A proline in a loop of the target, an archaeal peptidase C39-like domain-containing protein, offers a binder both a ring to lean on and a backbone carbonyl to hydrogen-bond with. The binder here is an 82-residue miniprotein. All complexes are modelled and all binding outcomes predicted from them; nothing is measured.

Target sequence: MTKTDISLALNSKYIPLVQKPSCCNVTCLQMILYRRGFGLFDQQELAKFFKINVGKDEVKSFNIKLDVYVATNNDEGLKTIDSEKIINQFFKEKNINLNAKAFIYSKISNLKEFLIENIKNNNDLWLEYKTHKIHGDKLIHDNVIESVKTISGKTKITLVDPYWEYKPRLDISIEDLEESISDKFGRETGFIVISKK

Starting binder: MKKLKFARKNASRDEISETARALLQEVKEAAKEDDDSDADEVIIEQVEAVLEMLSDGDSDRNIKDAEYLLQNVIDYYYSLQS

Co-folded model of the target and the binder:
């Protein structure tokens, strides 16, 4: 490892959980809360709190009553980058001493430094991205970033993913990540950063 | 083909541990026959986390968390076999 090489990971690992339909977002929150020692919150109760849009054909996957809207176009789930306020409301209501801050791609001046700083500080990086480049399909999807490594000038990050069709852990290049949060494949996205309050 | 399942709500620590160990053995045996299964490694990690939760204390919260995680893992494992 050279002087410029970096290998950073969060202080503890995520336990990969499997999402219900449309629930990649709240499953990320579930993994974050468990990693931070707050126990496992029920995914369906989180989906209810966050009013997750669930498709008509997928409602049967839930065994609790949800406020459900018929999914149209790509409205399923939650628009994560716009959810800072309701995430912090959840923390307040549950007496969870954490803070959520949203960072859209255009507000991040240096992605590599942003990732390194947050991982070094043990902050959760809750990612919203377009799957086109990384997975070859056409979703807006959520996962969490566990580690960042720079080896010989090449930076890779480890995604921990709740979707039953994707690998639970996947290393991707920072260049693919940057394309996936930019406006290249749809609306600009980014991160919810969860930190100790 | 017989699936592992919880037969009742509020499974005891021993029932959760017994089921977790059975699933762990099944997944490890399947992994020997499949050289390149990242899913098997994650399932092993998840089941080992269940067993760790049960070893960390006697609180009702730890038992509930272990029960939840084990059910999530069981559902995932059998979804891969469809």
């Amino acid at each position: 490892m050279t002087k410029t090489d970096i290998s950073l990971a969060l202080n503890s690992k995520y336990i990969p959980l499997v999402q219900k339909p449309s629930c990649c977002n709240v499953t990320c929150l579930q993994m974050i809360l468990y990693r931070r020692g707050f126990g496992l919150f029920d995914q369906q109760e989180l989906a209810k709190f966050f009013k997750i849009n669930v498709g008509k054909d997928e409602v049967k996957s839930f065994n609790i009553k949800l406020d459900v809207y018929v999914a149209t176009n790509n409205d399923e789930g939650l628009k994560t980058i716009d959810s800072e306020k309701i995430i912090n409301q959840f923390f307040k209501e549950k007496n969870i001493n954490l803070n959520a801050k949203a960072f859209i791609y255009s507000k991040i001046s240096n992605l590599k430094e942003f990732l390194i700083e947050n991982i070094k500080n043990n902050n959760d990086l809750w990612l919203e991205y377009k799957t086109h480049k990384i997975h070859g399909d056409k979703l807006i999807h959520d996962n969490v970033i566990e580690s960042v490594k720079t080896i010989s000038g090449k930076t890779k990050i480890t995604l921990v993913d709740p979707y039953w069709e994707y690998k639970p852990r996947l290393d991707i290049s920072i260049e693919d990540l940057e394309e996936s949060i930019s406006d290249k494949f749809g609306r600009e996205t980014g991160f919810i950063v969860i930190s100790k309050k | 083909m017989k699936k592992l399942k919880f037969a009742r709500k509020n499974a005891s620590r021993d029932e959760i541990s017994e089921t977790a160990r059975a699933l762990l053995q099944e997944v490890k045996e399947a992994a020997k026959e499949d050289d390149d299964s990242d899913a098997d490694e994650v399932i092993i990690e998840q089941v080992e986390a269940v067993l760790e939760m049960l070893s960390d204390g006697d609180s009702d919260r730890n038992i509930k968390d272990a029960e939840y995680l084990l059910q999530n893992v069981i559902d995932y494992y059998y979804s891969l076999q469809s």

That proline is Pro16. From the binder's second helix, Val42 and Gln46 meet it, while Asp38 and Glu45 form salt bridges with the target's Lys167 and Arg169. The third helix lies across the target's Leu40, Ile15 and Val18. Each candidate carries changes to the parent, the best binder so far, and is compared with it.

Candidate 1 has glutamate in place of Ala49 and valine in place of Leu69, and the predicted binding call is no change. Glu49 keeps alanine's contact with the target's Ile15, while the shorter Val69 only grazes it. The starting design remains the parent.

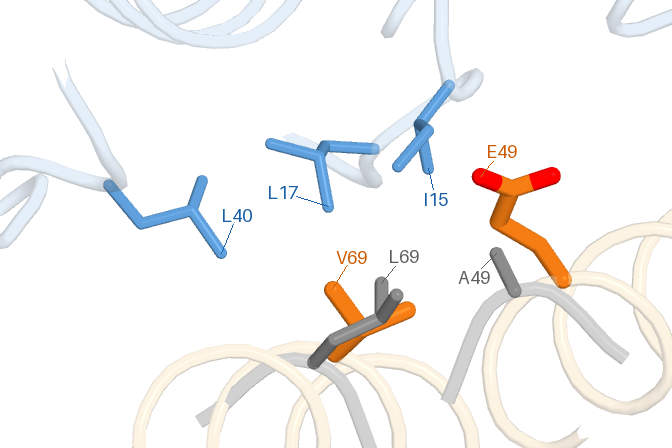
Glutamate in place of Ala49 and valine in place of Leu69, old side chains gray and new orange, with target Ile15, Leu17 and Leu40 in blue. The close-ups each come from a single predicted structure, whose polar contacts are dashed; the text counts only contacts that most of the models share.

In terms of predicted binding, isoleucine in place of Asp65 is a step backward from the parent. Asp65 rests against the target's Leu40, seemingly a good neighbour for a hydrophobic side chain, yet this candidate cannot be placed reliably. The contacts do not explain why.

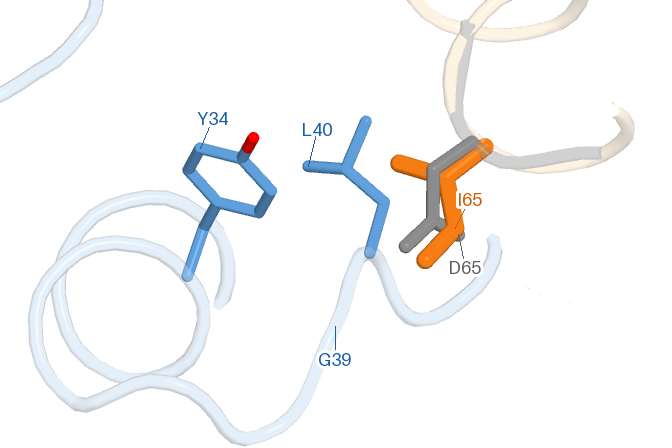
Isoleucine in place of Asp65, overlaid on the parent's pose, near target Tyr34, Gly39 and Leu40.

I'd call arginine in place of Lys64 neutral for predicted binding. Neither side chain holds on to the target. Elsewhere, the binder's Tyr76 picks up the target's Trp164, without evident benefit.

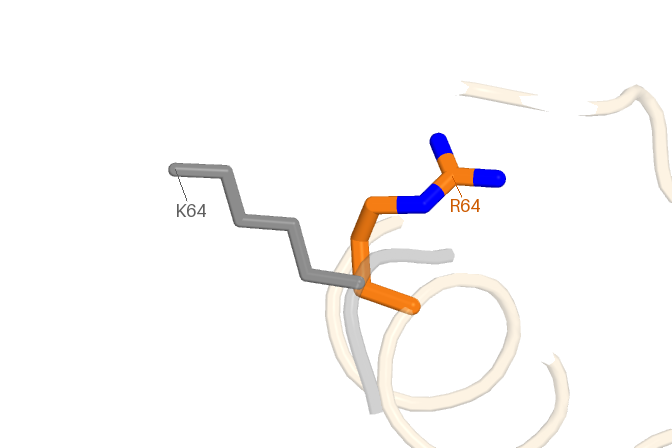
Arginine in place of Lys64, with no target residue close enough to draw.

The candidate with aspartate in place of Glu45, glutamine in place of Leu69 and histidine in place of Tyr76 is predicted to bind more weakly than the parent. The old residues engage the target's Arg169, Ile15 and Val18, respectively; the new complex is uncertain. A shorter acid or greater polarity at either hydrophobic contact could be responsible.

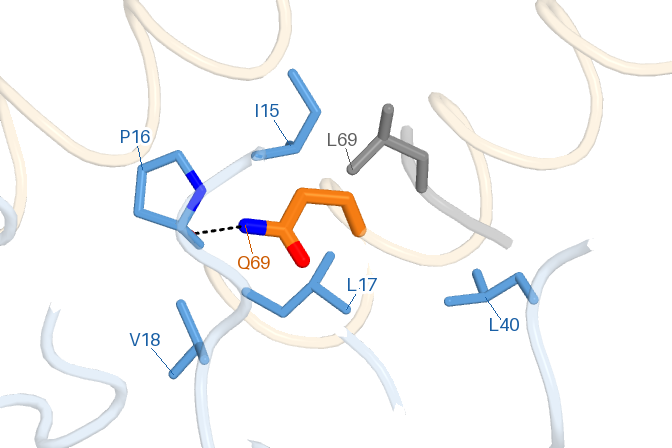
Glutamine in place of Leu69, near target Ile15, Leu17 and Leu40.

With lysine in place of both Ala39 and Ser79, predicted binding is stronger. Neither small residue makes a lasting contact, whereas Lys79 lies against the target's Trp164 and Lys39 brushes its Tyr166 and Pro168. Longer side chains probably extend the interface along this loop, though neither change can be credited alone. This becomes the parent.

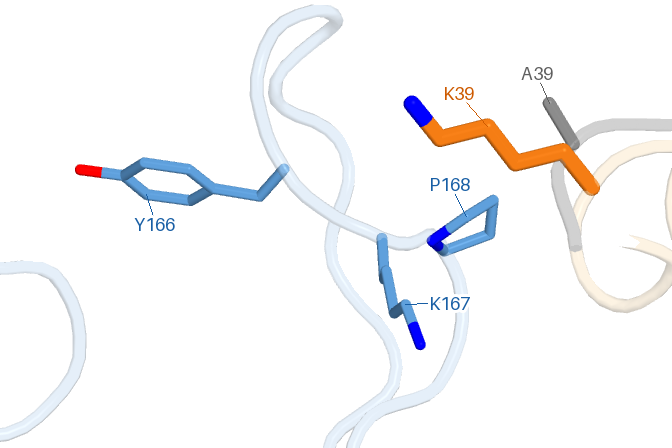
Lysine in place of Ala39, beside target Tyr166, Lys167 and Pro168.

The predicted affinity with leucine in place of Lys39, serine in place of Asp65 and arginine in place of Leu69 trails the parent's by far. No dependable arrangement emerges. Leu69 sits against the target's Ile15, so burying a charge there is one plausible cost, although the other changes may contribute.

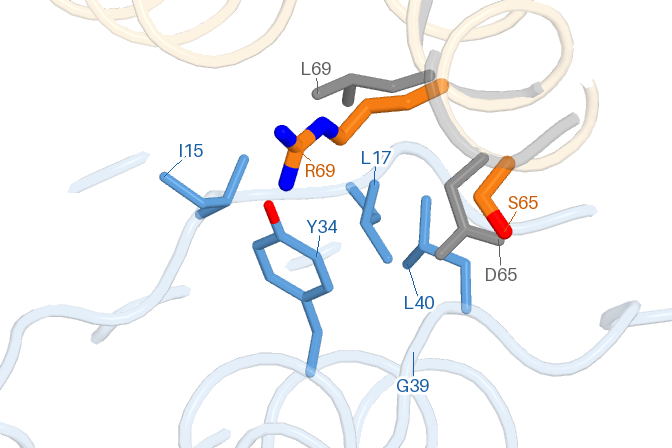
Arginine in place of Leu69 and serine in place of Asp65, overlaid near target Ile15, Tyr34 and Leu40.

The computed binding call for isoleucine in place of Asn72 is no change. Asn72 contacts the target's Leu17 and Val18, hydrogen-bonding to the latter's backbone; isoleucine only skims Val18. The target's Ile15 also switches binder partners, from Leu69 to Ala49. The hydrogen bond appears dispensable here.

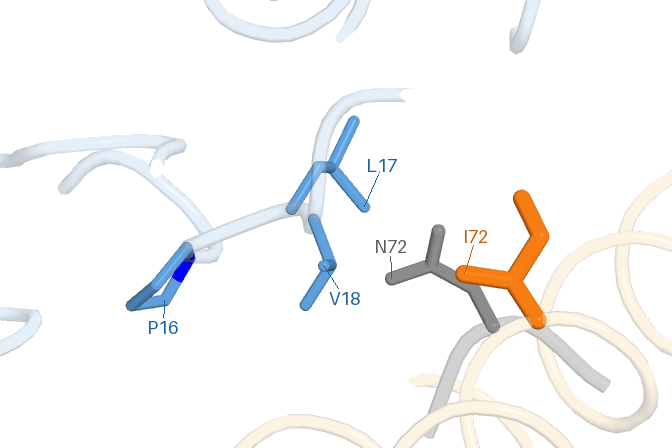
Isoleucine in place of Asn72, beside target Pro16, Leu17 and Val18.

For modelled binding, glutamine in place of Lys9 is neither a gain nor a loss. This binder loop position has no consistent target partner with either residue.

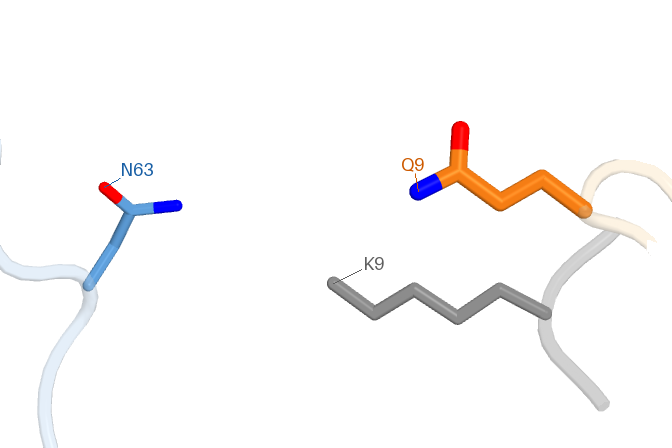
Glutamine in place of Lys9, with target Asn63.

I'd call lysine in place of Tyr76 a heavy loser for predicted binding. The parent's ring lies against the target's Val18 and Pro168, and the candidate has no convincing fit. A flexible, charged side chain probably covers that nonpolar patch poorly.

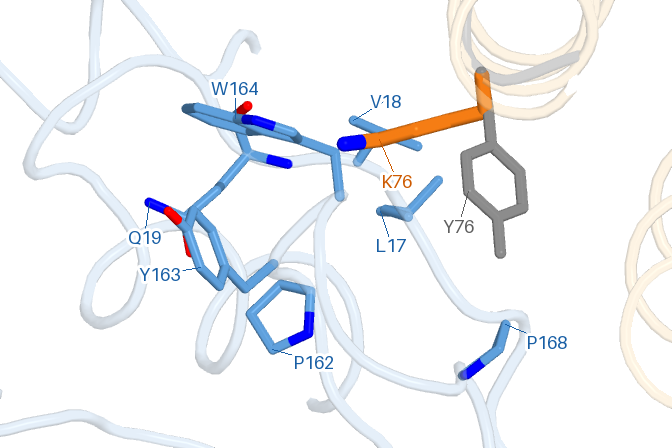
Lysine in place of Tyr76, overlaid near target Val18, Trp164 and Pro168.

The candidate with methionine in place of Val42, aspartate in place of Glu45 and asparagine in place of Arg61 is a weaker predicted binder. The binder shifts, and position 42 trades the target's Pro16 for Val18 while keeping Pro168. Asp45 loses the salt bridge to the target's Arg169, and Asn61 the hydrogen bond to its Phe38 backbone. Both replacements may be too short, or methionine too bulky.

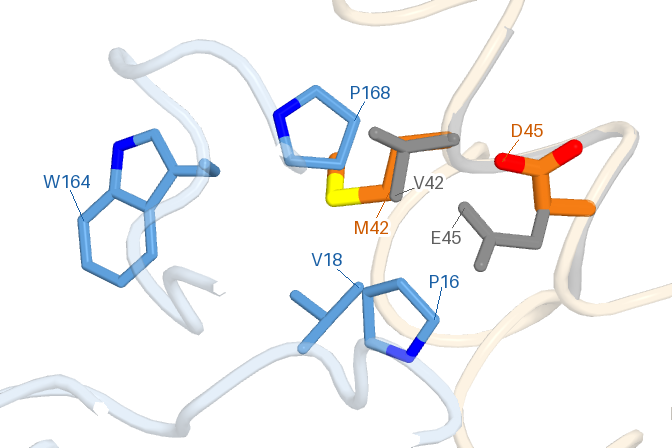
Methionine in place of Val42 and aspartate in place of Glu45, with the parent overlaid on the new pose, near target Pro16, Val18 and Pro168.

With glutamate in place of Tyr68, predicted binding is much weaker. Tyrosine hydrogen-bonds to the target's Gln30 and Gln43 backbone while resting against its Leu40 and Asp42. The candidate's placement is unreliable, plausibly because glutamate lacks the ring and brings negative charge toward Asp42.

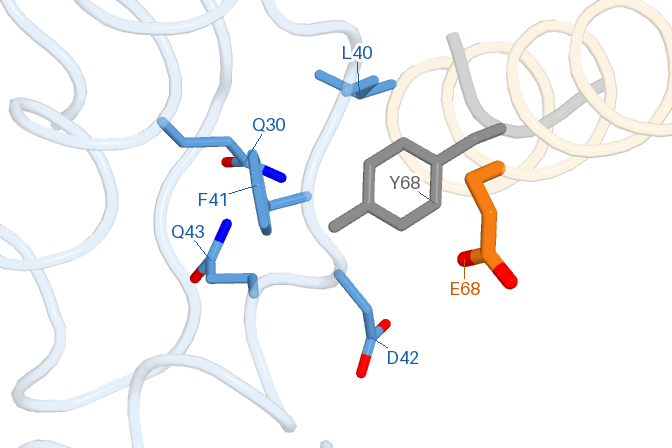
Glutamate in place of Tyr68, among target Gln30, Leu40, Asp42 and Gln43.

The expected affinity with isoleucine in place of both Lys9 and Asp65, and leucine in place of Tyr68, falls far below the parent's. The model settles on no clear complex. Leucine cannot supply tyrosine's hydrogen bonds, but Ile65 is already unfavourable alone in candidate 2, so the blame may be shared.

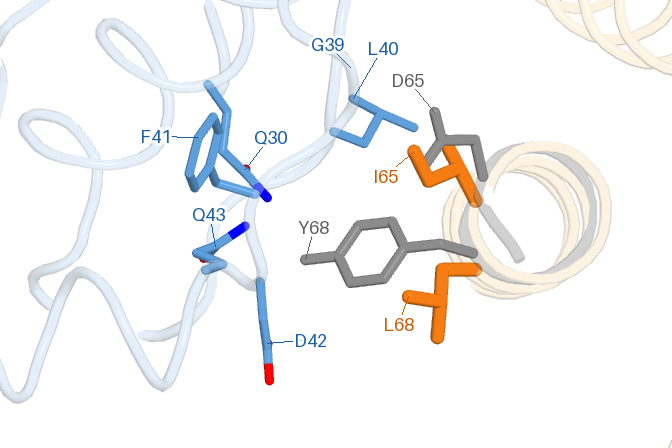
Leucine in place of Tyr68 and isoleucine in place of Asp65, overlaid near target Gln30, Leu40 and Asp42.

The predicted binding call for alanine in place of Val42, glutamate in place of Met53 and isoleucine in place of Asp65 is a gain. Glu53 hydrogen-bonds to the target's Tyr34, where methionine simply packs. Ala42 keeps the target's Pro168 but releases Pro16, and Ile65 lies against its Leu40. The binder's Leu69 moves to the target's Tyr34 and Leu40, leaving Ile15 to the binder's Ala49, while Arg61 loses its hydrogen bond to the target. Given candidate 2, Ile65 either depends on its neighbours or is outweighed by them. All three changes carry forward.

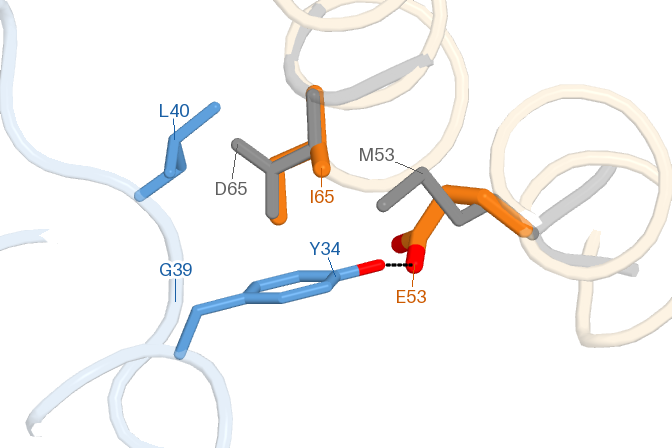
Isoleucine in place of Asp65 and glutamate in place of Met53, with target Tyr34, Gly39 and Leu40.

In terms of computed binding, arginine in place of Asp56 is a step backward. Aspartate has no regular target contact, and arginine just reaches the target's Tyr34. So light a touch does not explain the loss, though the charge reversal might matter.

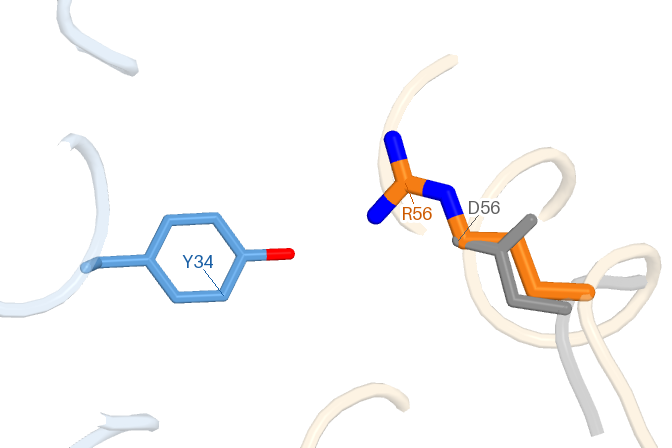
Arginine in place of Asp56, near target Tyr34.

I'd call aspartate in place of Gln46, with glutamate in place of Tyr68, a loser by a wide margin for predicted binding. Gln46 lies against the target's Ile15 and Pro16 and donates a hydrogen bond to the proline's backbone, which charged aspartate cannot do. No trustworthy complex results, but Glu68 alone causes a large loss, so aspartate's share is unknown.

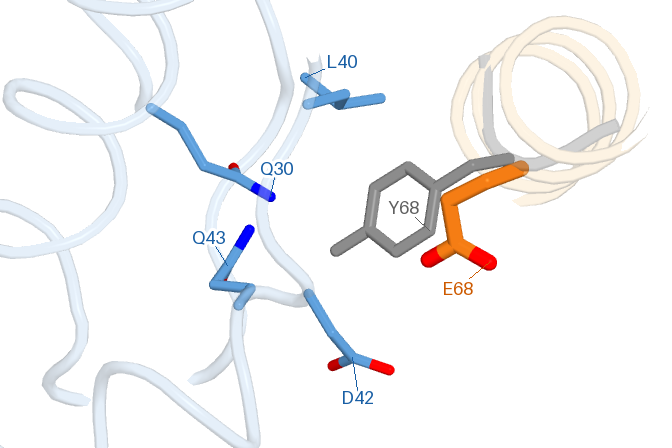
Glutamate in place of Tyr68, overlaid near target Gln30, Leu40, Asp42 and Gln43.

The candidate with methionine in place of Ala42, alanine in place of Gln46 and leucine in place of Arg61 is predicted to be a far weaker binder. Its position on the target is unresolved. Alanine forfeits the hydrogen bond to the target's Pro16, and methionine may crowd its Pro168; Arg61 has only glancing contacts to lose. These effects cannot be separated.

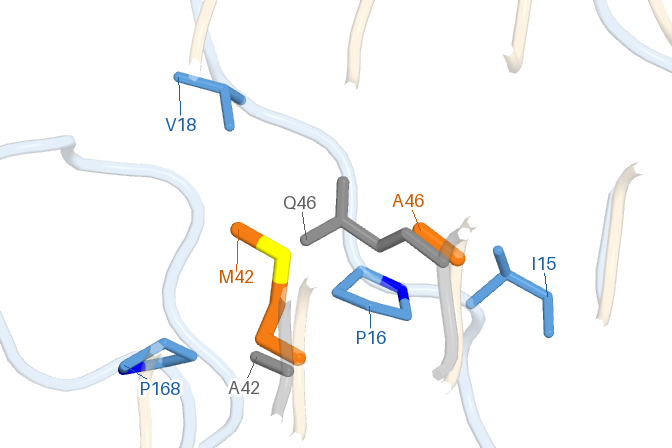
Methionine in place of Ala42 and alanine in place of Gln46, near target Ile15, Pro16 and Pro168.

With alanine in place of Gln25, glutamate in place of Arg61 and isoleucine in place of Leu69, modelled binding is stronger. Ile69 keeps the target's Tyr34 and Leu40 and takes over its Leu17 from the binder's Asn72, while Ala42 gains the target's Pro16. Position 25 stays off the interface and position 61 remains marginal. Isoleucine's branching may fit better, but it is not tested alone. This is the new parent.

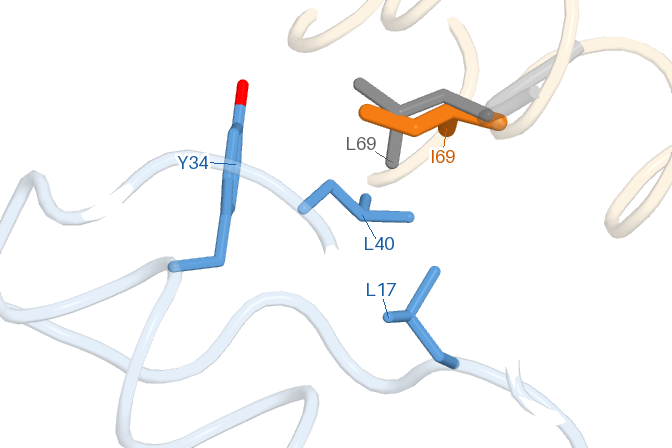
Isoleucine in place of Leu69, with target Leu17, Tyr34 and Leu40.

The predicted affinity conferred by alanine in place of Val73 exceeds the parent's. Neither residue steadily touches the target, but Asn72 regains the target's Leu17, and Gln46 packs less against its Pro16 while keeping the hydrogen bond. The effect is presumably indirect, perhaps through how the helices settle. The change is kept.

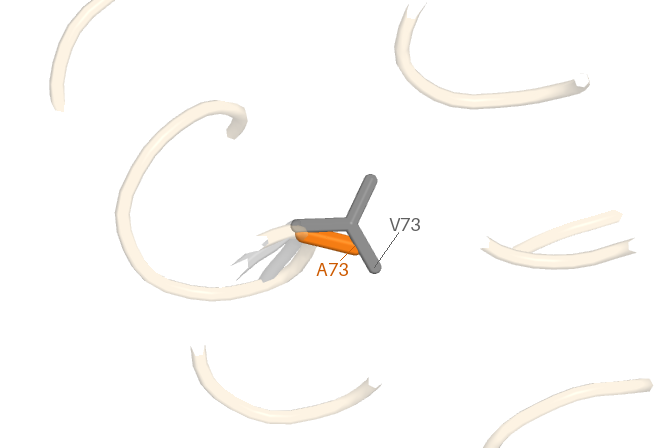
Alanine in place of Val73, with no target residue close enough to draw.

This candidate is the best overall, predicted to bind far better than the start, with a confidently modelled interface. It carries Ala25, Lys39, Ala42, Glu53, Glu61, Ile65, Ile69, Ala73 and Lys79.

Final binder: MKKLKFARKNASRDEISETARALLAEVKEAAKEDDDSDKDEAIIEQVEAVLEELSDGDSDENIKIAEYILQNAIDYYYKLQS

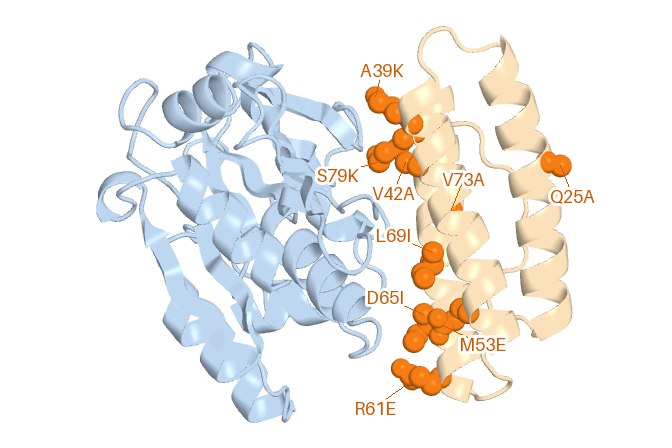
The final complex, target pale blue and binder pale orange, with side chains that differ from the start as orange spheres.

The predictions favor two tyrosines on the binder's third helix: Tyr68, hydrogen-bonding to the target's Gln30 and Gln43, and Tyr76, covering its Val18 and Trp164. They favor an aliphatic residue at 69 against the target's Tyr34 and Leu40, joined by Ile65 when Glu53 and Ala42 accompany it. A small residue suits binder position 73, while 72 accepts asparagine or isoleucine. Lysines at 39 and 79 are favored as a pair, both reaching the target's Trp164 in the final model.

On the second helix, where the evidence comes from combined changes, they favor a small residue at 42 against the target's Pro16 and Pro168, glutamate at 45 for its Arg169, glutamine at 46 for its Pro16 backbone, and glutamate at 53 for its Tyr34. The clearest binder residues to avoid are Glu68 and Lys76, followed by Arg56. Met42, Asp45 and polar residues at 69 appear only in combinations predicted to bind worse.